Designing a helical minibinder for a DUF3077 domain-containing protein

A surface that mixes oily and charged side chains poses a double problem: a binder must cover the nonpolar groups closely while leaving each nearby charge either a partner or access to water. The largely helical site considered here, on a DUF3077 domain-containing protein from unclassified Candidatus Accumulibacter, presents methionine and aromatic rings alongside acidic residues and an arginine.

Target sequence: MTTTATSFNYPSAAAPVYSIAEGASLGDLSDMLSARLAHLDAILAMTHGEAGEAFRTFRSDTQDTYLWGCRQLATECRELFEQVAARASHGTK

The starting design, a minibinder of 91 residues, meets the site with its first and third helices: DDDDDDDDDDERYKTAYRLMLQQLAKFLEGMLPYMSPEDADELLEILEDLEDNIDEMSKKELKSKVIRLAKLLNRAEDRKAARRAAAAAAQ

Here is the predicted structure of the unmutated complex.
């Protein structure tokens, strides 16, 4: 019996805290930010429009849980952007 | 000539639905204790069907499956609330 629930938990465990930034290029950080923004855009698209009918069928507790996850992803985007901006302004004055 | 289909659009919808389900996965697991055996079986069938067949599903099918899943969760939340109310009344 495996405790690894591969069917429900895709390997999105991006390293949560880190020191990876020491070796990452500005381009690498920008690519990470772009991917996280695309992810956030996709899950927010589920909350309105035609897909929003399904979203509004959930109770408010479920909607809140979902939106907490969206907010967490937005926070990660902001942190990546601050790293990108800090590196860019370090070389530009 | 008419071989150009909208697989890219279906792929975008599939990706969005996958990410939504991934986002909800831990919440779904936490609600299992509040589901009837019948509802839990139906939830698992929906999730297996999605995992195995999502690439063949239309947008309409995906939306319908998720609405059905939401209704099962709503019943679980109602059972949870009733259980909490019964526990409080037993004080």
């Amino acid at each position: 019996m495996t405790t690894t629930a591969t069917s429900f938990n895709y390997p999105s465990a991006a390293a949560p805290v880190y020191s990876i930034a020491e070796g990452a290029s500005l381009g690498d950080l920008s690519d990470m930010l772009s991917a996280r923004l695309a992810h956030l855009d996709a899950i927010l698209a589920m909350t309105h429009g035609e897909a929003g009918e399904a979203f509004r069928t959930f109770r408010s507790d479920t909607q809140d849980t979902y939106l907490w996850g969206c907010r967490q992803l937005a926070t990660e985007c902001r942190e990546l952007f601050e790293q990108v901006a800090a590196r860019a302004s370090h070389g530009t004055k | 000539d008419d071989d150009d289909d909208d697989d890219d659009d279906d792929e975008r919808y599939k990706t969005a639905y996958r990410l939504m389900l991934q986002q909800l996965a831990k919440f779904l697991e936490g609600m299992l204790p509040y589901m009837s055996p019948e509802d839990a079986d139906e939830l698992l069938e929906i999730l297996e069907d999605l995992e195995d067949n999502i690439d063949e599903m239309s947008k309409k099918e995906l939306k319908s499956k998720v609405i059905r899943l939401a209704k099962l969760l709503n019943r679980a939340e109602d059972r949870k609330a009733a259980r909490r109310a019964a526990a409080a009344a037993a004080q």

All structures and binding outcomes here are computed, with no measurement behind them. Each trial mutates the template, the best binder so far, and target residues are always identified as such.

1. Leu19Thr changes a contact with target His39, while Val66Phe changes one with target Ala54 and Phe58. With both mutations, predicted binding is severely compromised. No reliable complex emerges. Threonine may cover too little surface, or phenylalanine may crowd the interface, but the two effects cannot be separated.

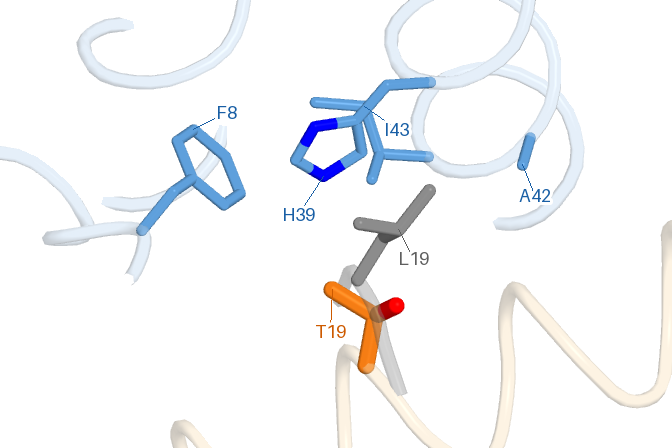
Leu19Thr near target His39, Ala42 and Ile43, with the old side chain gray, the new one orange and target residues blue. Each close-up shows one of several predicted models, with close polar atoms joined by dashes; the description keeps to bonds found in a majority of the models.

2. Met20Phe replaces a side chain nestled among target Met46, Phe58 and Tyr66, and Ala87Gly alters one with no lasting target contact. For this variant, predicted affinity declines. The ring keeps methionine's neighbors, but binder Gln23 loses its hydrogen bond to the target backbone, and binder Leu69 leaves target Phe58. A rigid ring may fit less easily than a flexible chain.

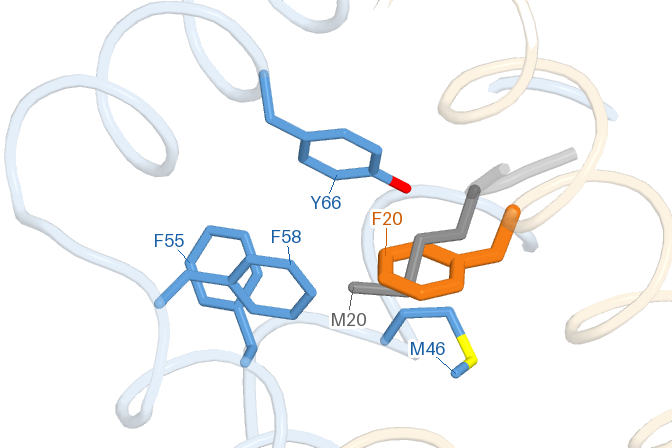
Met20Phe among target Met46, Phe55, Phe58 and Tyr66.

3. Leu19Pro and Met20Phe alter adjacent residues, the first touching target His39 and the second target Met46, Phe58 and Tyr66. The prediction for the pair is far worse. The binder finds no dependable placement, plausibly because proline, lacking an amide hydrogen, disturbs the first helix where it meets the target.

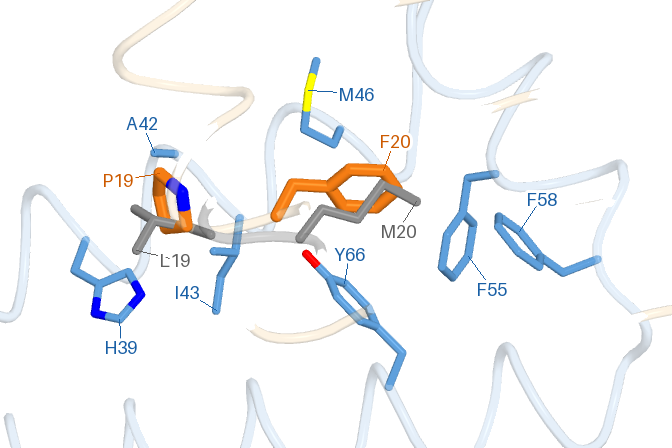
Leu19Pro and Met20Phe with target His39, Met46, Phe58 and Tyr66.

4. Glu51Gln lies in the second helix, without a steady target partner, whereas Ala70Asn replaces a methyl group resting against target Thr57 and Phe58. The computed consequence for complex formation is a large loss. The new contacts are uncertain, though position 70 may lack room for a larger, polar group.

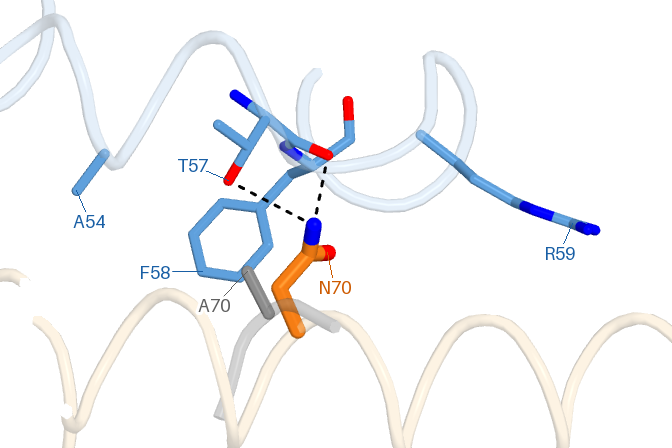
Ala70Asn beside target Ala54, Thr57, Phe58 and Arg59.

5. Gln23Phe and Asn74Asp replace amides that hydrogen-bond to the target backbone, the first at Tyr66 and the second at Thr57 and Arg59. The binder is now expected to bind much less readily. No trustworthy arrangement is found. Neither new side chain can donate a hydrogen bond, so either mutation could remove an anchor.

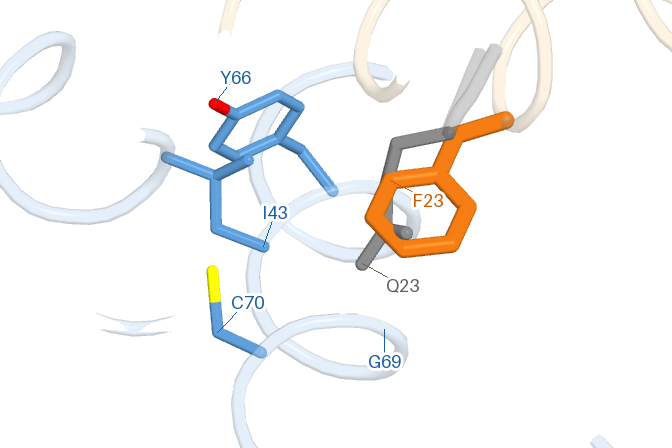
Gln23Phe with target Ile43, Tyr66, Gly69 and Cys70.

6. Leu19Phe enlarges the residue against target His39, and Met20Ile adds branching to the one against target Met46, Phe58 and Tyr66. If both were made, binding would be expected to suffer greatly. The complex is poorly defined. Since both replacements are nonpolar, shape probably matters here as well as hydrophobicity.

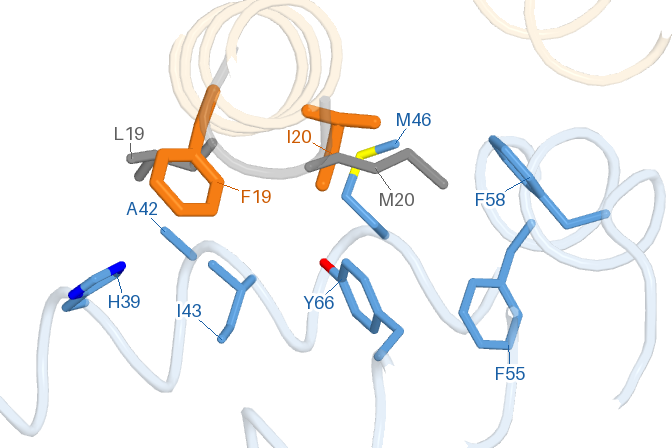
Leu19Phe and Met20Ile with target His39, Met46, Phe58 and Tyr66.

7. Leu19Pro removes the leucine touching target His39, and Glu51Lys reverses a charge outside the interface. Predicted affinity for this variant falls steeply. No clear binding geometry remains. As in trial 3, distortion by proline is a reasonable suspicion, although the charge reversal may contribute.

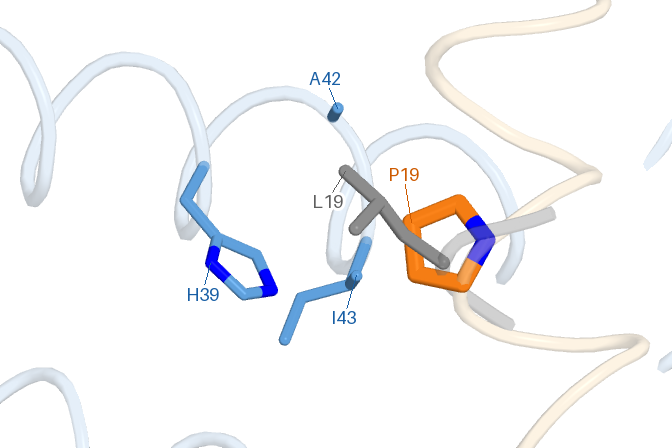
Leu19Pro, laid onto the template's pose, near target His39, Ala42 and Ile43.

8. Tyr17Ala removes a ring lying against target Met46, and Val66Leu lengthens the side chain touching target Ala54 and Phe58. Here the prediction is better binding. Ala17 only grazes target Met46, and Leu66 lightly brushes target Met46 and Ala54, but binder Tyr13 now settles against that methionine. Repacking around it may explain the gain. Both mutations enter the template.

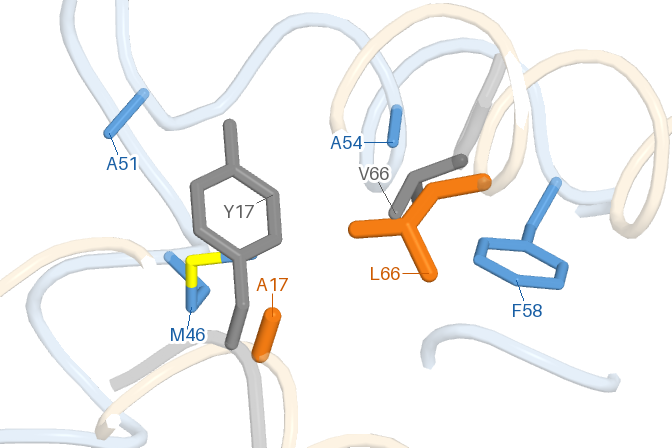
Tyr17Ala and Val66Leu with target Met46, Ala51, Ala54 and Phe58.

9. Leu66Val restores valine where leucine brushes target Met46 and Ala54. Glu77Gln neutralizes a residue that touches target Arg59, hydrogen-bonds to target Thr62 and lies near the like charge of target Asp61. The modelled result is a loss of binding. Val66 regains its original contacts, and Gln77 keeps the arginine contact and the hydrogen bond. These contacts do not explain the decline.

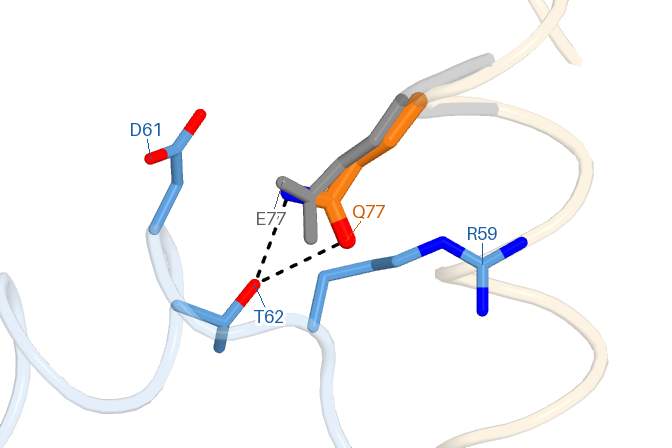
Glu77Gln beside target Arg59, Asp61 and Thr62.

10. Ile67Leu reshapes a contact with target Glu53 and Ala54, while Leu73Trp enlarges one with target Phe58 and Thr62. The binder is now predicted to engage far less readily. It cannot be placed with confidence. The bulky indole may obstruct the third helix's approach, though altered branching at position 67 could also matter.

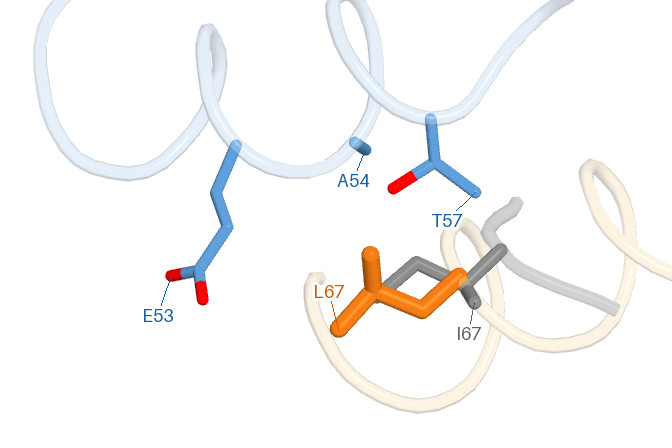
Ile67Leu near target Glu53, Ala54 and Thr57.

11. Met20Trp replaces the methionine, here against target Met46, Phe55 and Tyr66, and Leu21Phe changes a neighbor with no regular target contact. With these mutations, modelled binding is badly compromised. Trp20 also reaches target Phe58, but the binder shifts: its Ala16 leaves target Ala42, and its Gln23 loses both packing and hydrogen bonding to target Tyr66. Added bulk apparently displaces the helix.

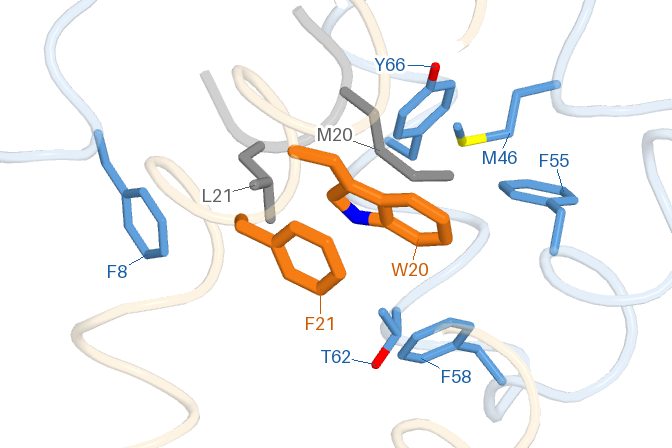
Met20Trp and Leu21Phe with target Met46, Phe55, Phe58 and Tyr66.

12. Leu21Ile alters a residue without a steady target partner, and Glu77Leu removes the carboxylate beside target Arg59, Asp61 and Thr62. For this variant, predicted affinity improves. Leu77 gives up the hydrogen bond to the threonine but rests against the arginine and aspartate. Replacing charge repulsion with packing is a plausible reason, although Ile21 may contribute. Both mutations join the template.

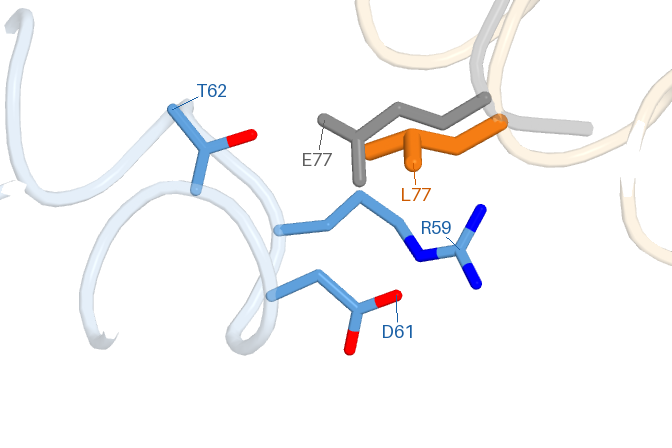
Glu77Leu beside target Arg59, Asp61 and Thr62.

13. Ala16Gln extends a residue touching target Ala42 and Met46, while Met20Phe changes the one against target Met46, Phe55, Phe58 and Tyr66. The computed verdict is worse. Gln16 adds target Ala45 and Phe20 keeps the same partners, but binder Gln23 loses its hydrogen bond. The parallel with trial 2 suggests that a ring at position 20 unsettles this anchor.

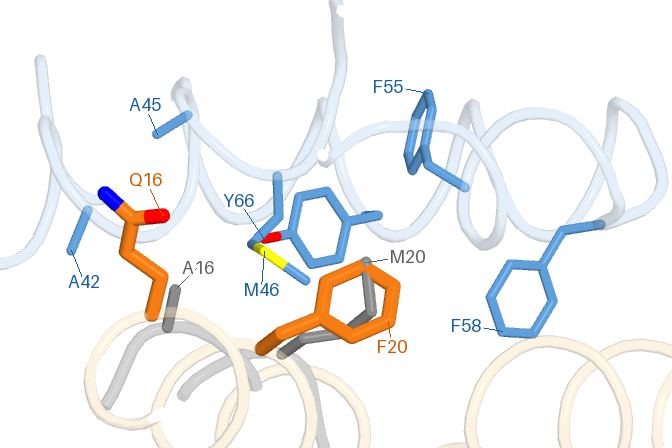
Ala16Gln and Met20Phe with target Ala42, Ala45, Met46, Phe58 and Tyr66.

14. Lys26Pro and Ala81Asp change two residues that make no persistent contact with the target. The predicted effect on complex formation is negligible. Asp81 forms a salt bridge with target Arg59, while binder Leu19, Leu24 and Phe27 lose some packing. The new ion pair may offset a disturbance of the first helix. The template stays unchanged.

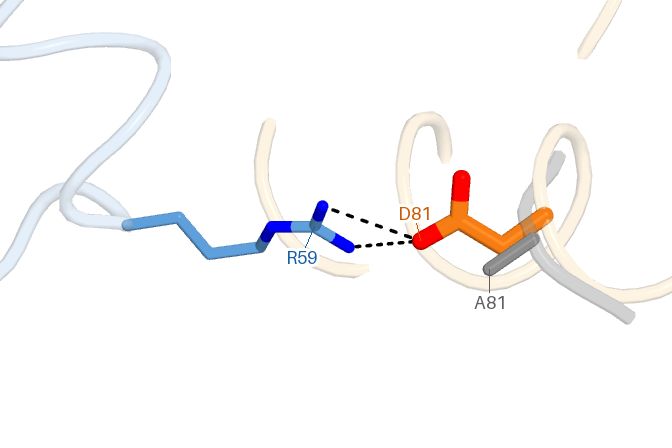
Ala81Asp with target Arg59.

15. Gln23Ala removes the side chain that touches target Gly69 and hydrogen-bonds to the backbone of target Tyr66; Met31Ala shortens one outside the interface. The binder is now expected to bind less readily. Ala23 still touches the tyrosine but cannot make the bond, and binder Leu24 and Leu73 lose target Thr62. The missing amide is a likely, though not isolated, cause.

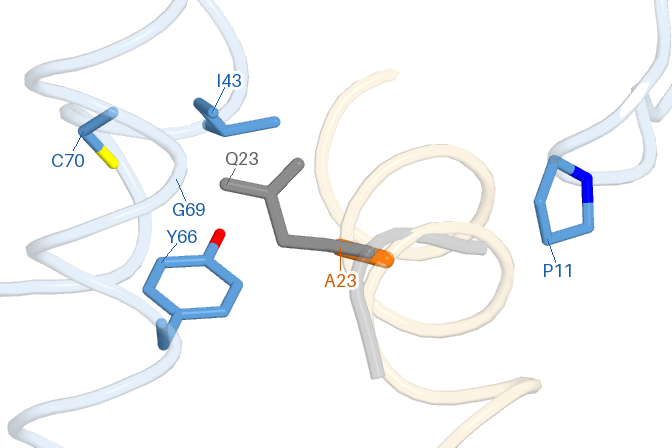
Gln23Ala near target Ile43, Tyr66, Gly69 and Cys70.

16. Ala16Gln, at the contact with target Ala42 and Met46, is combined with Lys26Pro, where lysine has no steady partner. If both were made, predicted binding would be essentially untouched. Gln16 adds target Ala45 and Pro26 meets target Pro11, while binder Leu19 loses target Ile43 and binder Met20 loses target Phe58. Gains and losses appear to balance, and neither mutation is kept.

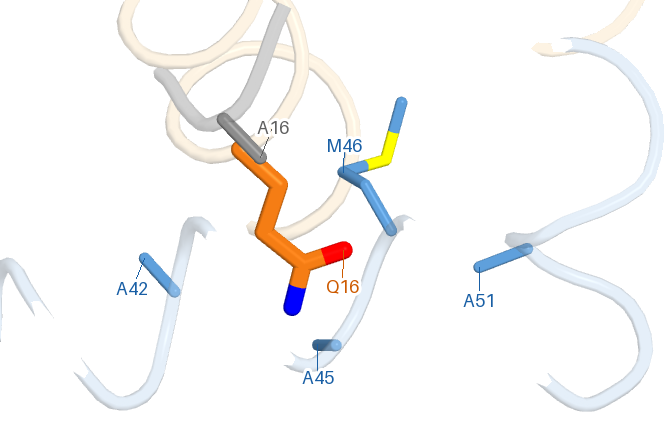
Ala16Gln with target Ala42, Ala45, Met46 and Ala51.

17. Ala17Met lengthens a residue that grazes target Met46, and Leu19Pro replaces one against target His39 and Ile43. The computed affinity of this variant drops sharply. No credible complex results, as with every pairing of Leu19Pro. Proline is tolerated at position 26, so the difficulty at 19 may be backbone strain combined with the loss of an interface leucine.

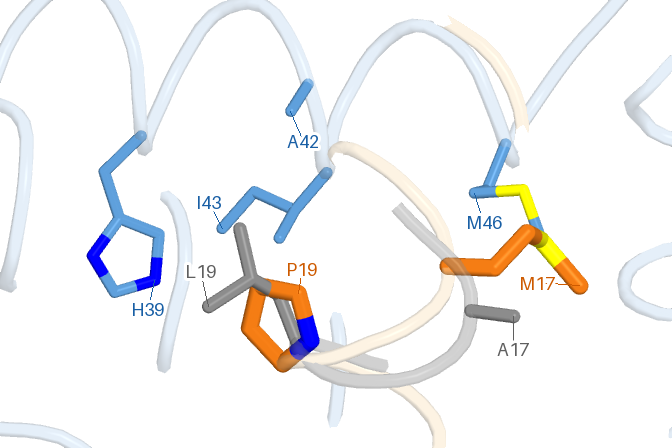
Ala17Met and Leu19Pro, laid onto the template's pose, with target His39, Ala42, Ile43 and Met46.

18. Ala25Gly changes a residue lacking stable target contact, and Leu77Phe enlarges the one against target Arg59 and Asp61. The prediction for this pair is weaker binding. Phe77 additionally reaches target Thr62, but binder Leu24 loses that threonine and binder Leu19 loses target Ile43. Glycine may loosen the first helix, or the ring may disturb nearby packing.

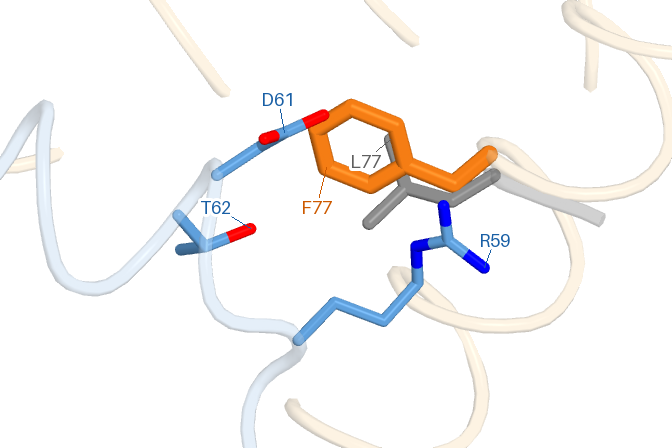
Leu77Phe beside target Arg59, Asp61 and Thr62.

19. Leu19His changes the contact with target His39 and Ile43, and Ala70Arg changes that with target Thr57 and Phe58. The expected consequence is a major loss of binding. The binder's position is unresolved. Arginine may be too large for position 70, as proposed for asparagine, and histidine may be a poor substitute for leucine's nonpolar surface.

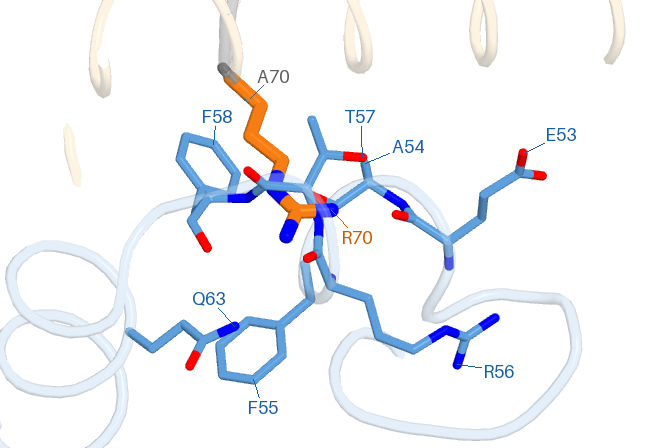
Ala70Arg, laid onto the template's pose, near target Glu53, Ala54, Thr57 and Phe58.

The best design is the template established in trial 12, carrying Tyr17Ala, Leu21Ile, Val66Leu and Glu77Leu. It is predicted to bind far better than the starting design, and its interface is modelled with confidence.

Final sequence: DDDDDDDDDDERYKTAARLMIQQLAKFLEGMLPYMSPEDADELLEILEDLEDNIDEMSKKELKSKLIRLAKLLNRALDRKAARRAAAAAAQ

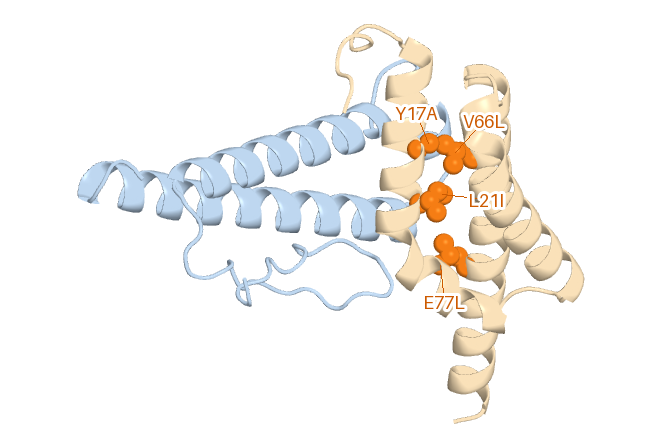
The final complex, with the target pale blue, the binder pale orange and side chains that differ from the start as orange spheres.

The predictions favor a binder that covers target Met46, Phe55, Phe58 and Tyr66 with closely fitted nonpolar side chains. On the binder's first helix, flexible Met20 reaches all of these, supported by Tyr13, Ala16, Leu19, Leu24 and Phe27. On its third helix, small Ala70 joins Leu69 and Leu73 against target Phe58. Alanine at 17 with leucine at 66 is favored as a pair, as is isoleucine at 21 with leucine at 77, which places an uncharged side chain beside target Asp61.

Around this core, the favored design keeps amides at 23 and 74 for hydrogen bonds to the target backbone, a positive Lys63 for target Glu50 and Glu53, and a negative Asp78 for target Arg59. Because mutations come in pairs, warnings about single positions remain inferences. Within that limit, the predictions favor retaining leucine at 19 and both amides, and avoiding rings or branching at 20, larger residues at 70, and aromatic bulk at 66, 73 and 77.